Q: The target is TPM domain-containing protein, from Alcaligenaceae.
Target sequence: MAGNKLINSLGITQLSGVLIKRKYFNDRAVAELESYIRESETKHKAELVVAIETLPPSGQTLSQERALEVFGRLRVWDTPLNSGVLLYINLSVRTIEIIADRGIEVSNASWQSVCSGISTHFAQKQYMIGLKKGIEEITELLAENHMEDIENPEENRLSNKPHFL
Starting nanobody, numbered sequentially along the chain: QVQLVESGGGLVQAGGSLRLSCAASGFTKSLAIMGWYRQAPGKEREFVAAILWSSGYTYYADSVKGRFTISRDNAKNTVYLQMNSLKPEDTAVYYCAVAELGGGNPYTLSRYWGQGTQVTVSS

Here is the predicted structure of the unmutated complex.
Amino acid sequence: MAGNKLINSLGITQLSGVLIKRKYFNDRAVAELESYIRESETKHKAELVVAIETLPPSGQTLSQERALEVFGRLRVWDTPLNSGVLLYINLSVRTIEIIADRGIEVSNASWQSVCSGISTHFAQKQYMIGLKKGIEEITELLAENHMEDIENPEENRLSNKPHFL
Amino acid sequence: QVQLVESGGGLVQAGGSLRLSCAASGFTKSLAIMGWYRQAPGKEREFVAAILWSSGYTYYADSVKGRFTISRDNAKNTVYLQMNSLKPEDTAVYYCAVAELGGGNPYTLSRYWGQGTQVTVSS
């Protein structure tokens, strides 16, 4: 009985994330997100990584712990200026996390505002709108946090594509 | 305050092995990545290996994959780097590092570095 309940619960959660991805993140939408990320990186010296996960976190893993794992797995720390920023989204449980490396000087209140804004749109099933506005807000924050000019602007080491996990 | 103490460096012949240790204190274990970087003379500091403290998931630079193994001991707050099949190009100062989300800093990683331990691989 308990094993069947757990399996059914995981299946329901997994299906919810898969359905959201299928409905709102088709190839055209993904290409649009990629364009937003690429455009963002023309306006600042940071490296923005967007990761979107459809499966629920295993067990009782905290959202921040999973985001930190993703930060590590995608090597967001591997930047010349410690300037990686991860926007992590879990569609199945609708969590939003931001992790910024230490080279980024943006206040906790600003990051919290970005996450809250995205969360508000997700509650209305406005996934693409929320993500686009979130990327725009992150871009503005990163542009305001001026770093020394990058002598080799093509030394971006991280992918501009959203990562579906 | 986060404090990192490396040990285990030294001189070894090519093909040999060394085990580095890094004892850490003062970090928030549940939200931390701990690992090793190295810097050869005249070169930039480069990533070697890291472990996510909570899950034990490990990451390796391509140049050391299959030869080096990172591990942790939760009880001793210690990270180990087992280095096998050492090559002269592995000669560097090896630095232990911690990156964490702790205290009142839920979004921005703090990074801390040890003082380094020399590894010299002779041909």
No binding was measured here; the structures and the outcomes alike come from a structure prediction model. The first candidate carries Y57W, Y59T and L109F. In the start, Y57 in CDR2 packs on target R73, and nearby Y59 packs on target G72 and W77. L109 in CDR3 packs on target F71 and I99 and pairs backbone to backbone with A100. What happens?

A: The modelled interaction gets weaker, so the start remains the incumbent. W57 adds contact with target G72, and F109 spreads over L68, F71, W77, I99 and D101. T59, however, loses steady contact with the target. A small, polar residue offers little to W77, which may outweigh the gains, though the three mutations can't be separated.

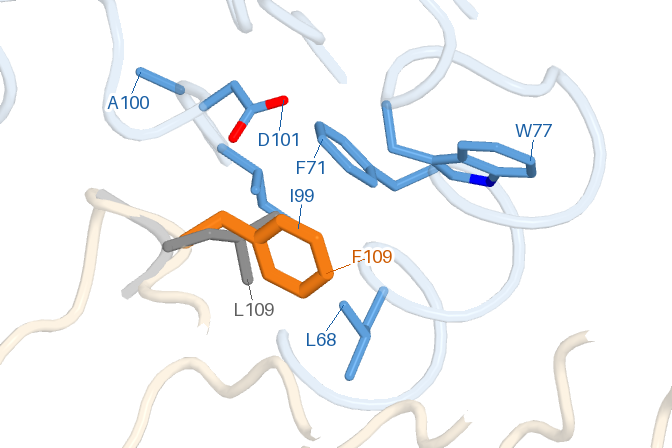
Close-up of L109F, with the old side chain in gray, the new one in orange and target residues including F71, W77 and I99 in blue. These views use one predicted model apiece and draw its polar contacts as dashes; the text follows the consensus of the predictions, so the two can differ.

Q: Next come L101Y, G104S and L109T, all in CDR3. L101 packs on target I99, the backbone of G104 hydrogen-bonds to target N108, and L109 is as before. How does this candidate do?

A: It is a poorer predicted binder, and the incumbent stays. Y101 reaches target Q64, L68 and I99, and its side chain hydrogen-bonds to the backbone of I98. T109 gains a hydrogen bond to target D101 but gives up I99. The backbone hydrogen bonds from G104 to N108 and from P106 to Q64 disappear. Those losses may cost more than Y101 brings, but no single mutation can be blamed.

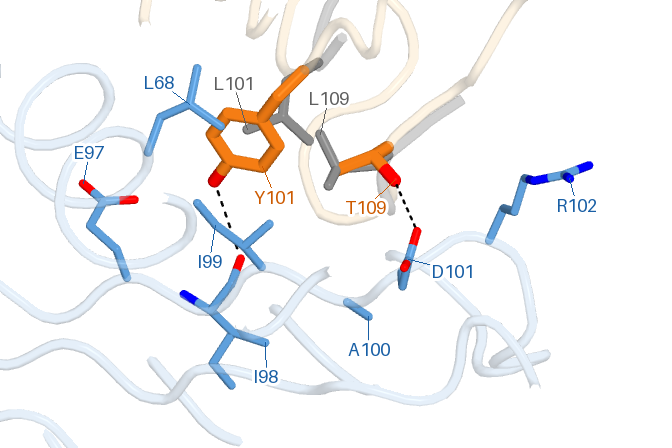
Close-up of L101Y and L109T, with target residues including L68, I98, I99 and D101.

Q: What about L109I alone, at the residue that packs on target F71 and I99?

A: Predicted binding is essentially unchanged, and the incumbent is kept. I109 holds the old contacts and the backbone pairing with target A100, while adding L68 and D101. One greasy side chain has replaced another of the same size, which probably explains the small effect.

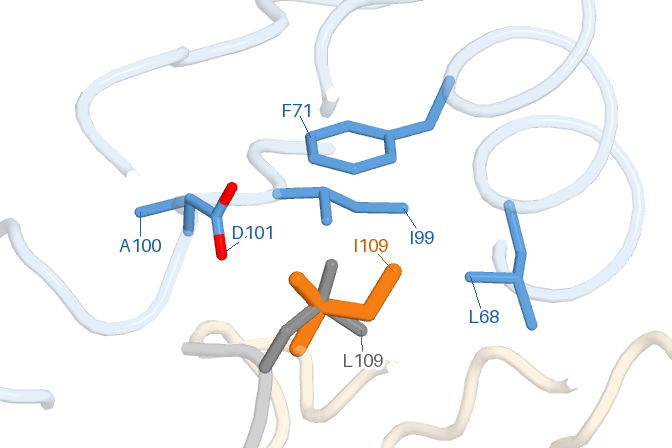
Close-up of L109I, with target residues L68, F71, I99, A100 and D101.

Q: Now Y107G, again alone. Y107 in CDR3 packs on target I98, N108, W111 and Q112, and its backbone pairs with A100. What does removing the side chain do?

A: It is predicted to weaken binding drastically, so Y107 stays. The model no longer settles on a way of docking the nanobody, and no new contacts can be read. With only this position altered, the loss traces to Y107G. Glycine has no ring to lay against W111 and its neighbours, and it also makes the loop more flexible.

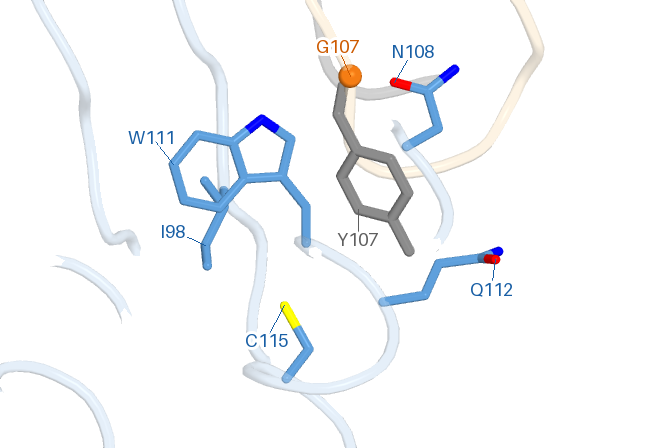
Close-up of Y107G, with target residues including I98, N108, W111 and Q112.

Q: The next candidate combines A32F in CDR1, S55N in CDR2 and L101I in CDR3. A32 only grazes target L68, S55 only grazes E69, and L101 packs on I99. Does the trio help?

A: Predicted affinity decreases sharply, and none of the three is adopted. No reliable arrangement emerges, so the contacts don't say why. F32 is much bulkier than alanine and might crowd the interface, but that is a guess about one mutation among three.

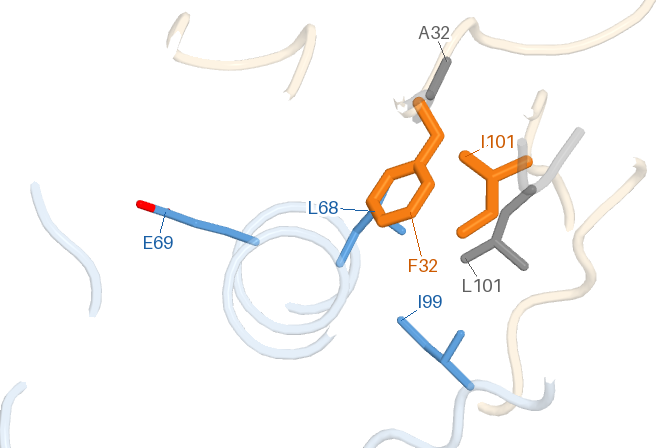
Close-up of A32F and L101I, laid onto the earlier design's pose, with target residues L68, E69 and I99.

Q: Then L31E, Y57Q and Y59W. L31 in CDR1 packs on target Q64 and E65, Y57 on R73, and Y59 on G72 and W77. What is the result?

A: This is a far poorer predicted binder, and the incumbent is untouched. Its docking is too uncertain to read. One plausible contributor is L31E, which puts a negative charge where the old leucine met negatively charged E65. The other two mutations could matter just as much.

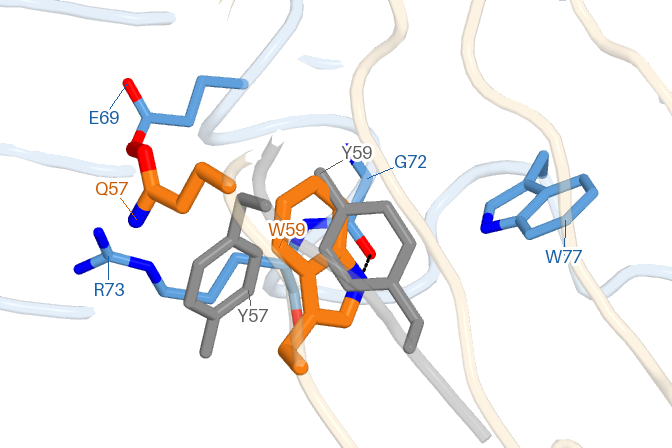
Close-up of Y57Q and Y59W, with target residues E69, G72, R73 and W77.

Q: Another trio is Y59I, A99F and S110D. Y59 packs on target G72 and W77, while A99 and S110, both in CDR3, have no steady target contact. How does it compare?

A: The modelled interaction gets stronger, and all three mutations carry forward into a new incumbent. I59 packs on target R75 and W77, and F99 also packs on W77. D110 still touches nothing steadily. Elsewhere, S30 in CDR1 gains a hydrogen bond to E65, while L109 loses I99. Extra greasy and aromatic surface around W77 is a likely reason, but the shares of the three are unknown.

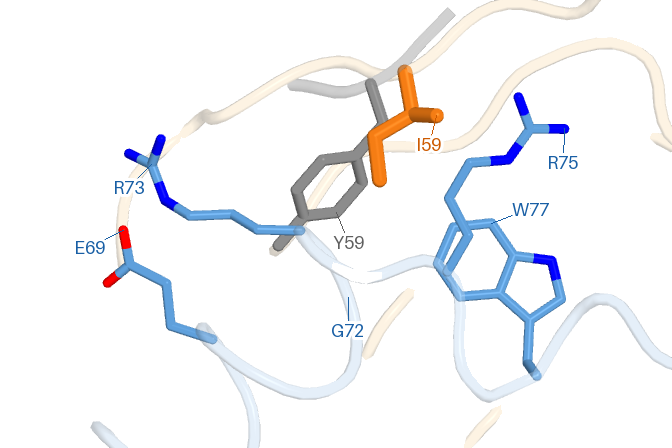
Close-up of Y59I, with target residues including G72, R75 and W77.

Q: On that incumbent, T108V is tried alone. T108 in CDR3 makes only slight contact with target A100, D101, R102 and N108. Does so modest a mutation register?

A: Yes, heavily: predicted binding is much weaker, and T108 is retained. The model offers no dependable pose. Valine is close to threonine in size but lacks the hydroxyl, so polarity may matter here. The old contacts are too slight to show how.

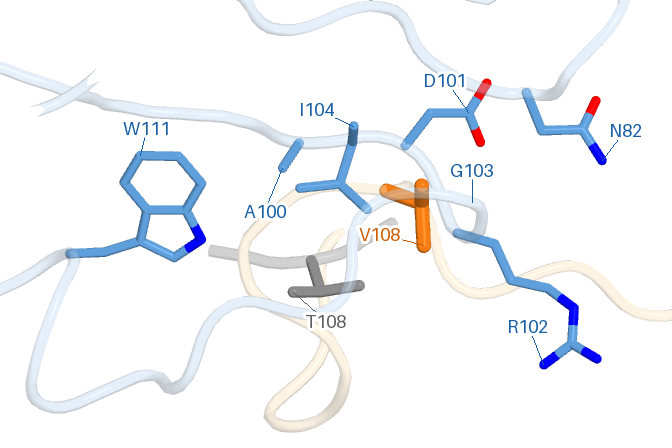
Close-up of T108V, laid onto the earlier design's pose, with target residues including A100, D101 and R102.

Q: Next are Y57D, L109S and R111A. Y57 packs on target R73. L109 packs on F71 and pairs through its backbone with A100 and R102. R111 in CDR3 forms a salt bridge with D101, and its side chain hydrogen-bonds to N82 and to the backbone of W77. What follows?

A: The candidate is predicted to bind far less well, and the incumbent holds. The new residues can't be placed with any certainty. R111A removes the positive charge that faced D101, a likely contributor, but two other mutations came with it.

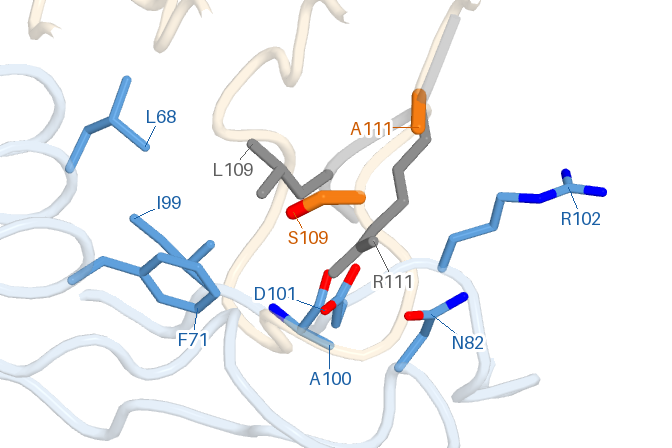
Close-up of L109S and R111A, laid onto the earlier design's pose, with target residues including F71, N82 and D101.

Q: And L31N, N105D and R111Y? L31 packs on target Q64 and E65, N105 in CDR3 brushes N108, and R111 has the polar contacts just described.

A: Predicted affinity drops by a large margin, leaving the incumbent in place. Again the docking is unresolved. Tyrosine can't replace arginine's salt bridge with target D101, which may count against R111Y, yet the trio doesn't isolate it.

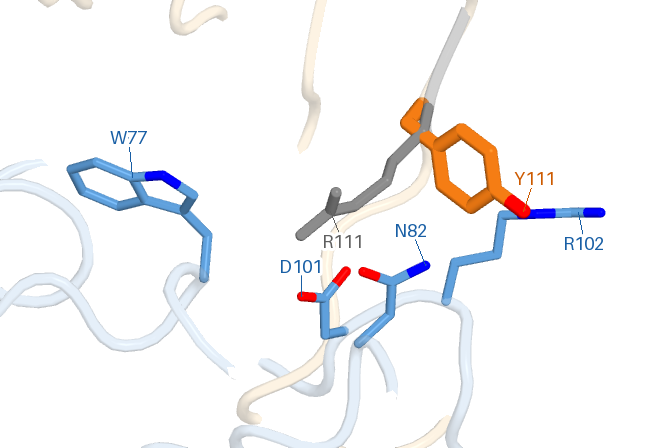
Close-up of R111Y, laid onto the earlier design's pose, with target residues W77, N82, D101 and R102.

Q: L101V is a single mutation. In this incumbent, L101 packs on target Q64 and I99. What does the shorter side chain do?

A: It is predicted to strengthen binding, and V101 joins the incumbent. It packs on target Q64, L68 and I99. T108 now packs on R102 and L109 on D101, though F99 lets go of W77. The gain belongs to L101V; a smaller, still greasy side chain may simply fit better beside L68 and I99.

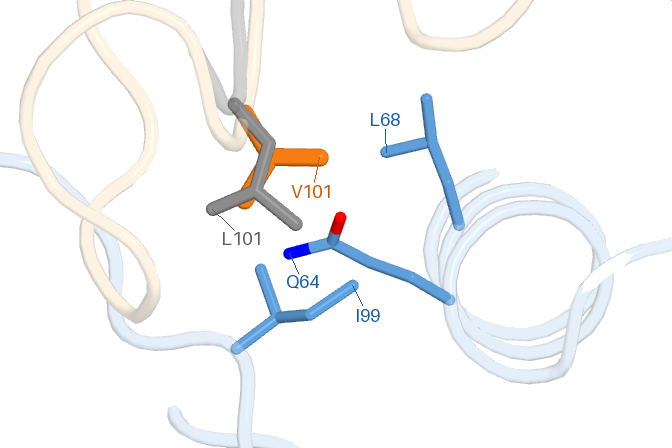
Close-up of L101V, with target residues Q64, L68 and I99.

Q: The following candidate has L52S, P106M and L109F. L52 in CDR2 packs on target E69 and G72. P106 in CDR3 packs on N108, with a backbone hydrogen bond to Q64. L109 packs on F71 and D101 and pairs with A100. How does it fare?

A: It is a much poorer predicted binder, and nothing is carried over. No trustworthy pose shows what replaced the old contacts. L52S swaps a greasy side chain for a small polar one, a possible cause that can't be told apart from the other two.

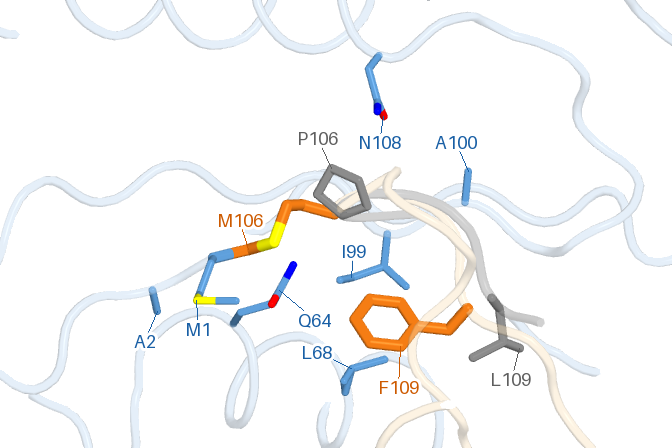
Close-up of P106M and L109F, with target residues including Q64, I99 and N108.

Q: Now S30T, Y107I and R111K. S30 packs on and hydrogen-bonds to target E65. Y107 packs on I98, N108, W111 and Q112, and R111 still bridges to D101. Are these milder swaps tolerated?

A: Not together: the modelled interaction becomes far weaker, and the incumbent remains. The interface can't be resolved. R111K keeps the positive charge, while Y107I removes the aromatic ring. Given the loss with Y107G, the missing ring is the likelier cause, though it isn't proved here.

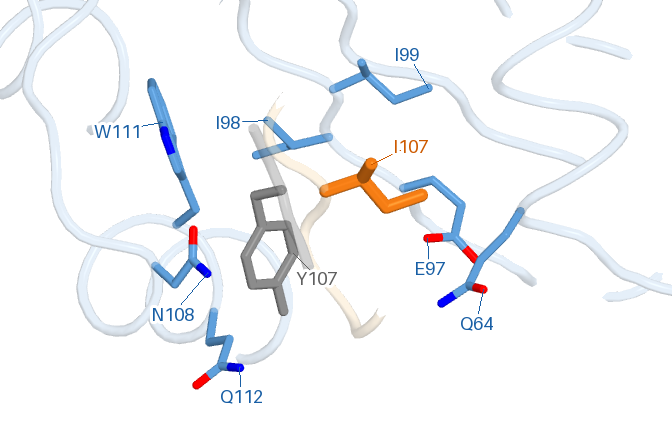
Close-up of Y107I, with target residues including I98, N108, W111 and Q112.

Q: Three CDR1 mutations come next: S30V, L31R and I33L. S30 contacts target E65, L31 packs on Q64 and E65, and I33 packs on L68. What changes?

A: Predicted binding is weaker, so CDR1 stays as it was. The whole pose shifts. V30 loses steady contact, R31 keeps only Q64, and L33 packs on L68 and E69. Framework E44 gains a salt bridge with target R75, but F47 leaves W77, and L52 leaves E69 and G72. Valine can't make the side-chain hydrogen bond that serine can, which may be part of the cost.

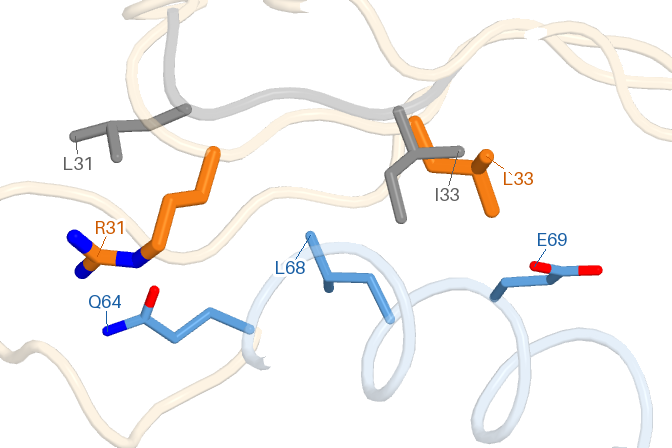
Close-up of L31R and I33L, with the old binder laid onto the new pose and target residues Q64, L68 and E69.

Q: What of S30T, L52I and Y57W? The old residues meet target E65, then E69 and G72, then R73.

A: Predicted affinity barely moves, and the incumbent is kept. T30 preserves the hydrogen bond to E65, I52 still packs on E69 and G72, and W57 on R73. F99 regains W77. Each mutation keeps the character of the old side chain, which probably explains the level result.

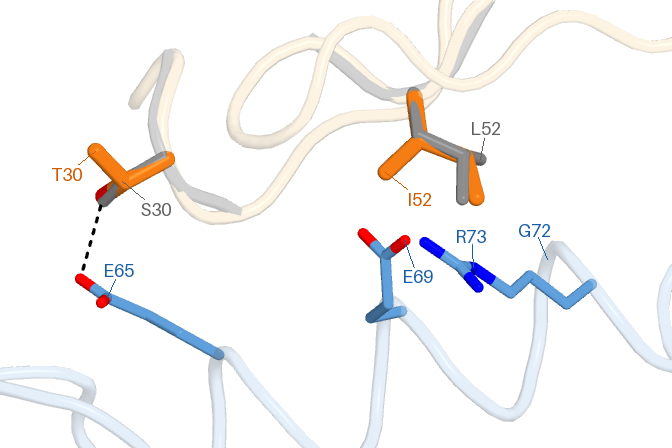
Close-up of S30T and L52I, with target residues E65, E69, G72 and R73.

Q: Next, V101R, Y107S and R111E, all in CDR3. V101 packs on target Q64, L68 and I99, Y107 on the I98 and W111 area, and R111 bridges to D101. Where does this go?

A: It is predicted to weaken binding severely, and all three are dropped. This time the contacts are visible. R101 gains a salt bridge with target E97, and E111 forms one with R102. S107 keeps backbone pairing with I98 and A100 but loses the ring's packing, and P106 loses Q64 and N108. The new charged contacts don't seem to make up for the lost packing.

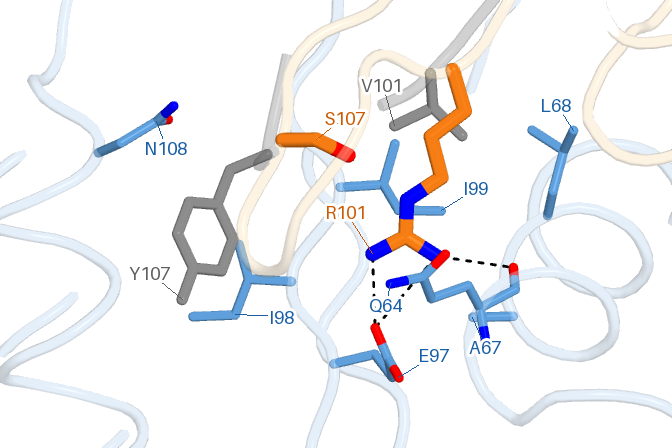
Close-up of V101R and Y107S, with target residues including Q64, E97, I98 and N108.

Q: L52Q is tested alone, where L52 packs on target E69 and G72. Does a polar side chain suit the spot?

A: It is a poorer predicted binder, so L52 stays. Q52 still packs on E69, and its side chain hydrogen-bonds to the backbone of E65, but it loses G72. S55 also loses its hydrogen bond to E69. F99 packs on W77 again, without rescuing the prediction. Burying a polar side chain in place of a greasy one probably carries a cost.

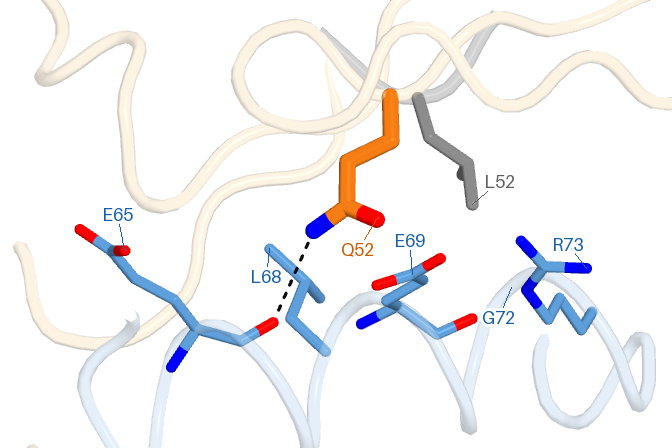
Close-up of L52Q, with target residues including E65, E69 and G72.

Q: Then S30M, Y107W and T108I. S30 hydrogen-bonds to target E65, Y107 packs around W111, and T108 packs on R102. What is the outcome?

A: Predicted binding is far weaker, and the incumbent stands. No firm pose is found. Y107W keeps an aromatic ring, but a larger one, while T108I, like T108V, removes a hydroxyl. Either could contribute; the trio can't say which.

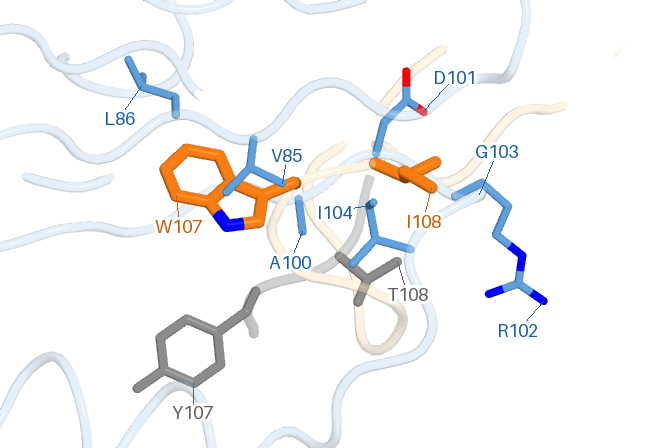
Close-up of Y107W and T108I, laid onto the earlier design's pose, with target residues including A100, D101 and R102.

Q: Which design is the overall best, and how does it compare with the start?

A: It is the incumbent carrying Y59I, A99F, L101V and S110D, a far stronger predicted binder than the start. In its modelled interface, D110 forms a salt bridge with target R102.
Best design: QVQLVESGGGLVQAGGSLRLSCAASGFTKSLAIMGWYRQAPGKEREFVAAILWSSGYTIYADSVKGRFTISRDNAKNTVYLQMNSLKPEDTAVYYCAVFEVGGGNPYTLDRYWGQGTQVTVSS

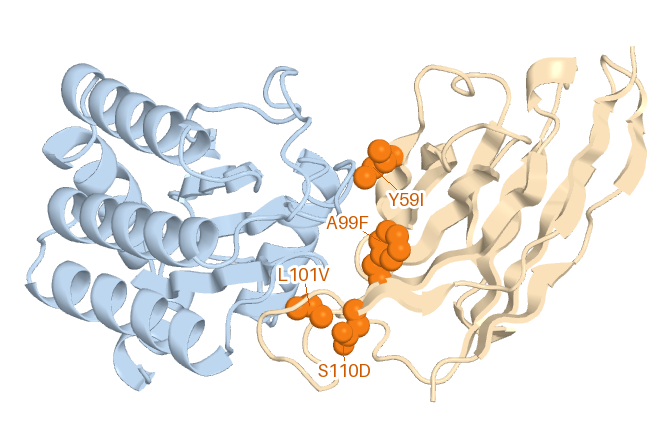
The whole final complex, with the target in pale blue, the binder in pale orange and the side chains that differ from the start as orange spheres.

Q: So what does this target want from a binder?

A: The predictions favor a greasy and aromatic core with polar contacts around it. The clearest need is Y107, beside target I98, N108, W111 and Q112: losing its side chain alone is very costly, and every other group that altered it did badly too. T108 also looks sensitive, since valine alone hurts badly for reasons the contacts don't show.

Position 101 favors a compact greasy residue, with valine better than leucine against Q64, L68 and I99. Position 52 favors a greasy one: glutamine alone does worse, while isoleucine passes in a neutral group. At 109, leucine and isoleucine are interchangeable. Near W77, isoleucine at 59 and phenylalanine at 99 look promising, but they arrived together with S110D.

Around this core, keep a hydroxyl at 30 to meet E65, and an aromatic residue at 57 beside R73. Keep R111 facing D101: every group that replaced it fell far, though none isolates it. Avoid a negative charge at 31, near E65, as a precaution rather than a proven rule. Above all, don't count contacts alone, because several candidates gain new ones and are still predicted to bind less well.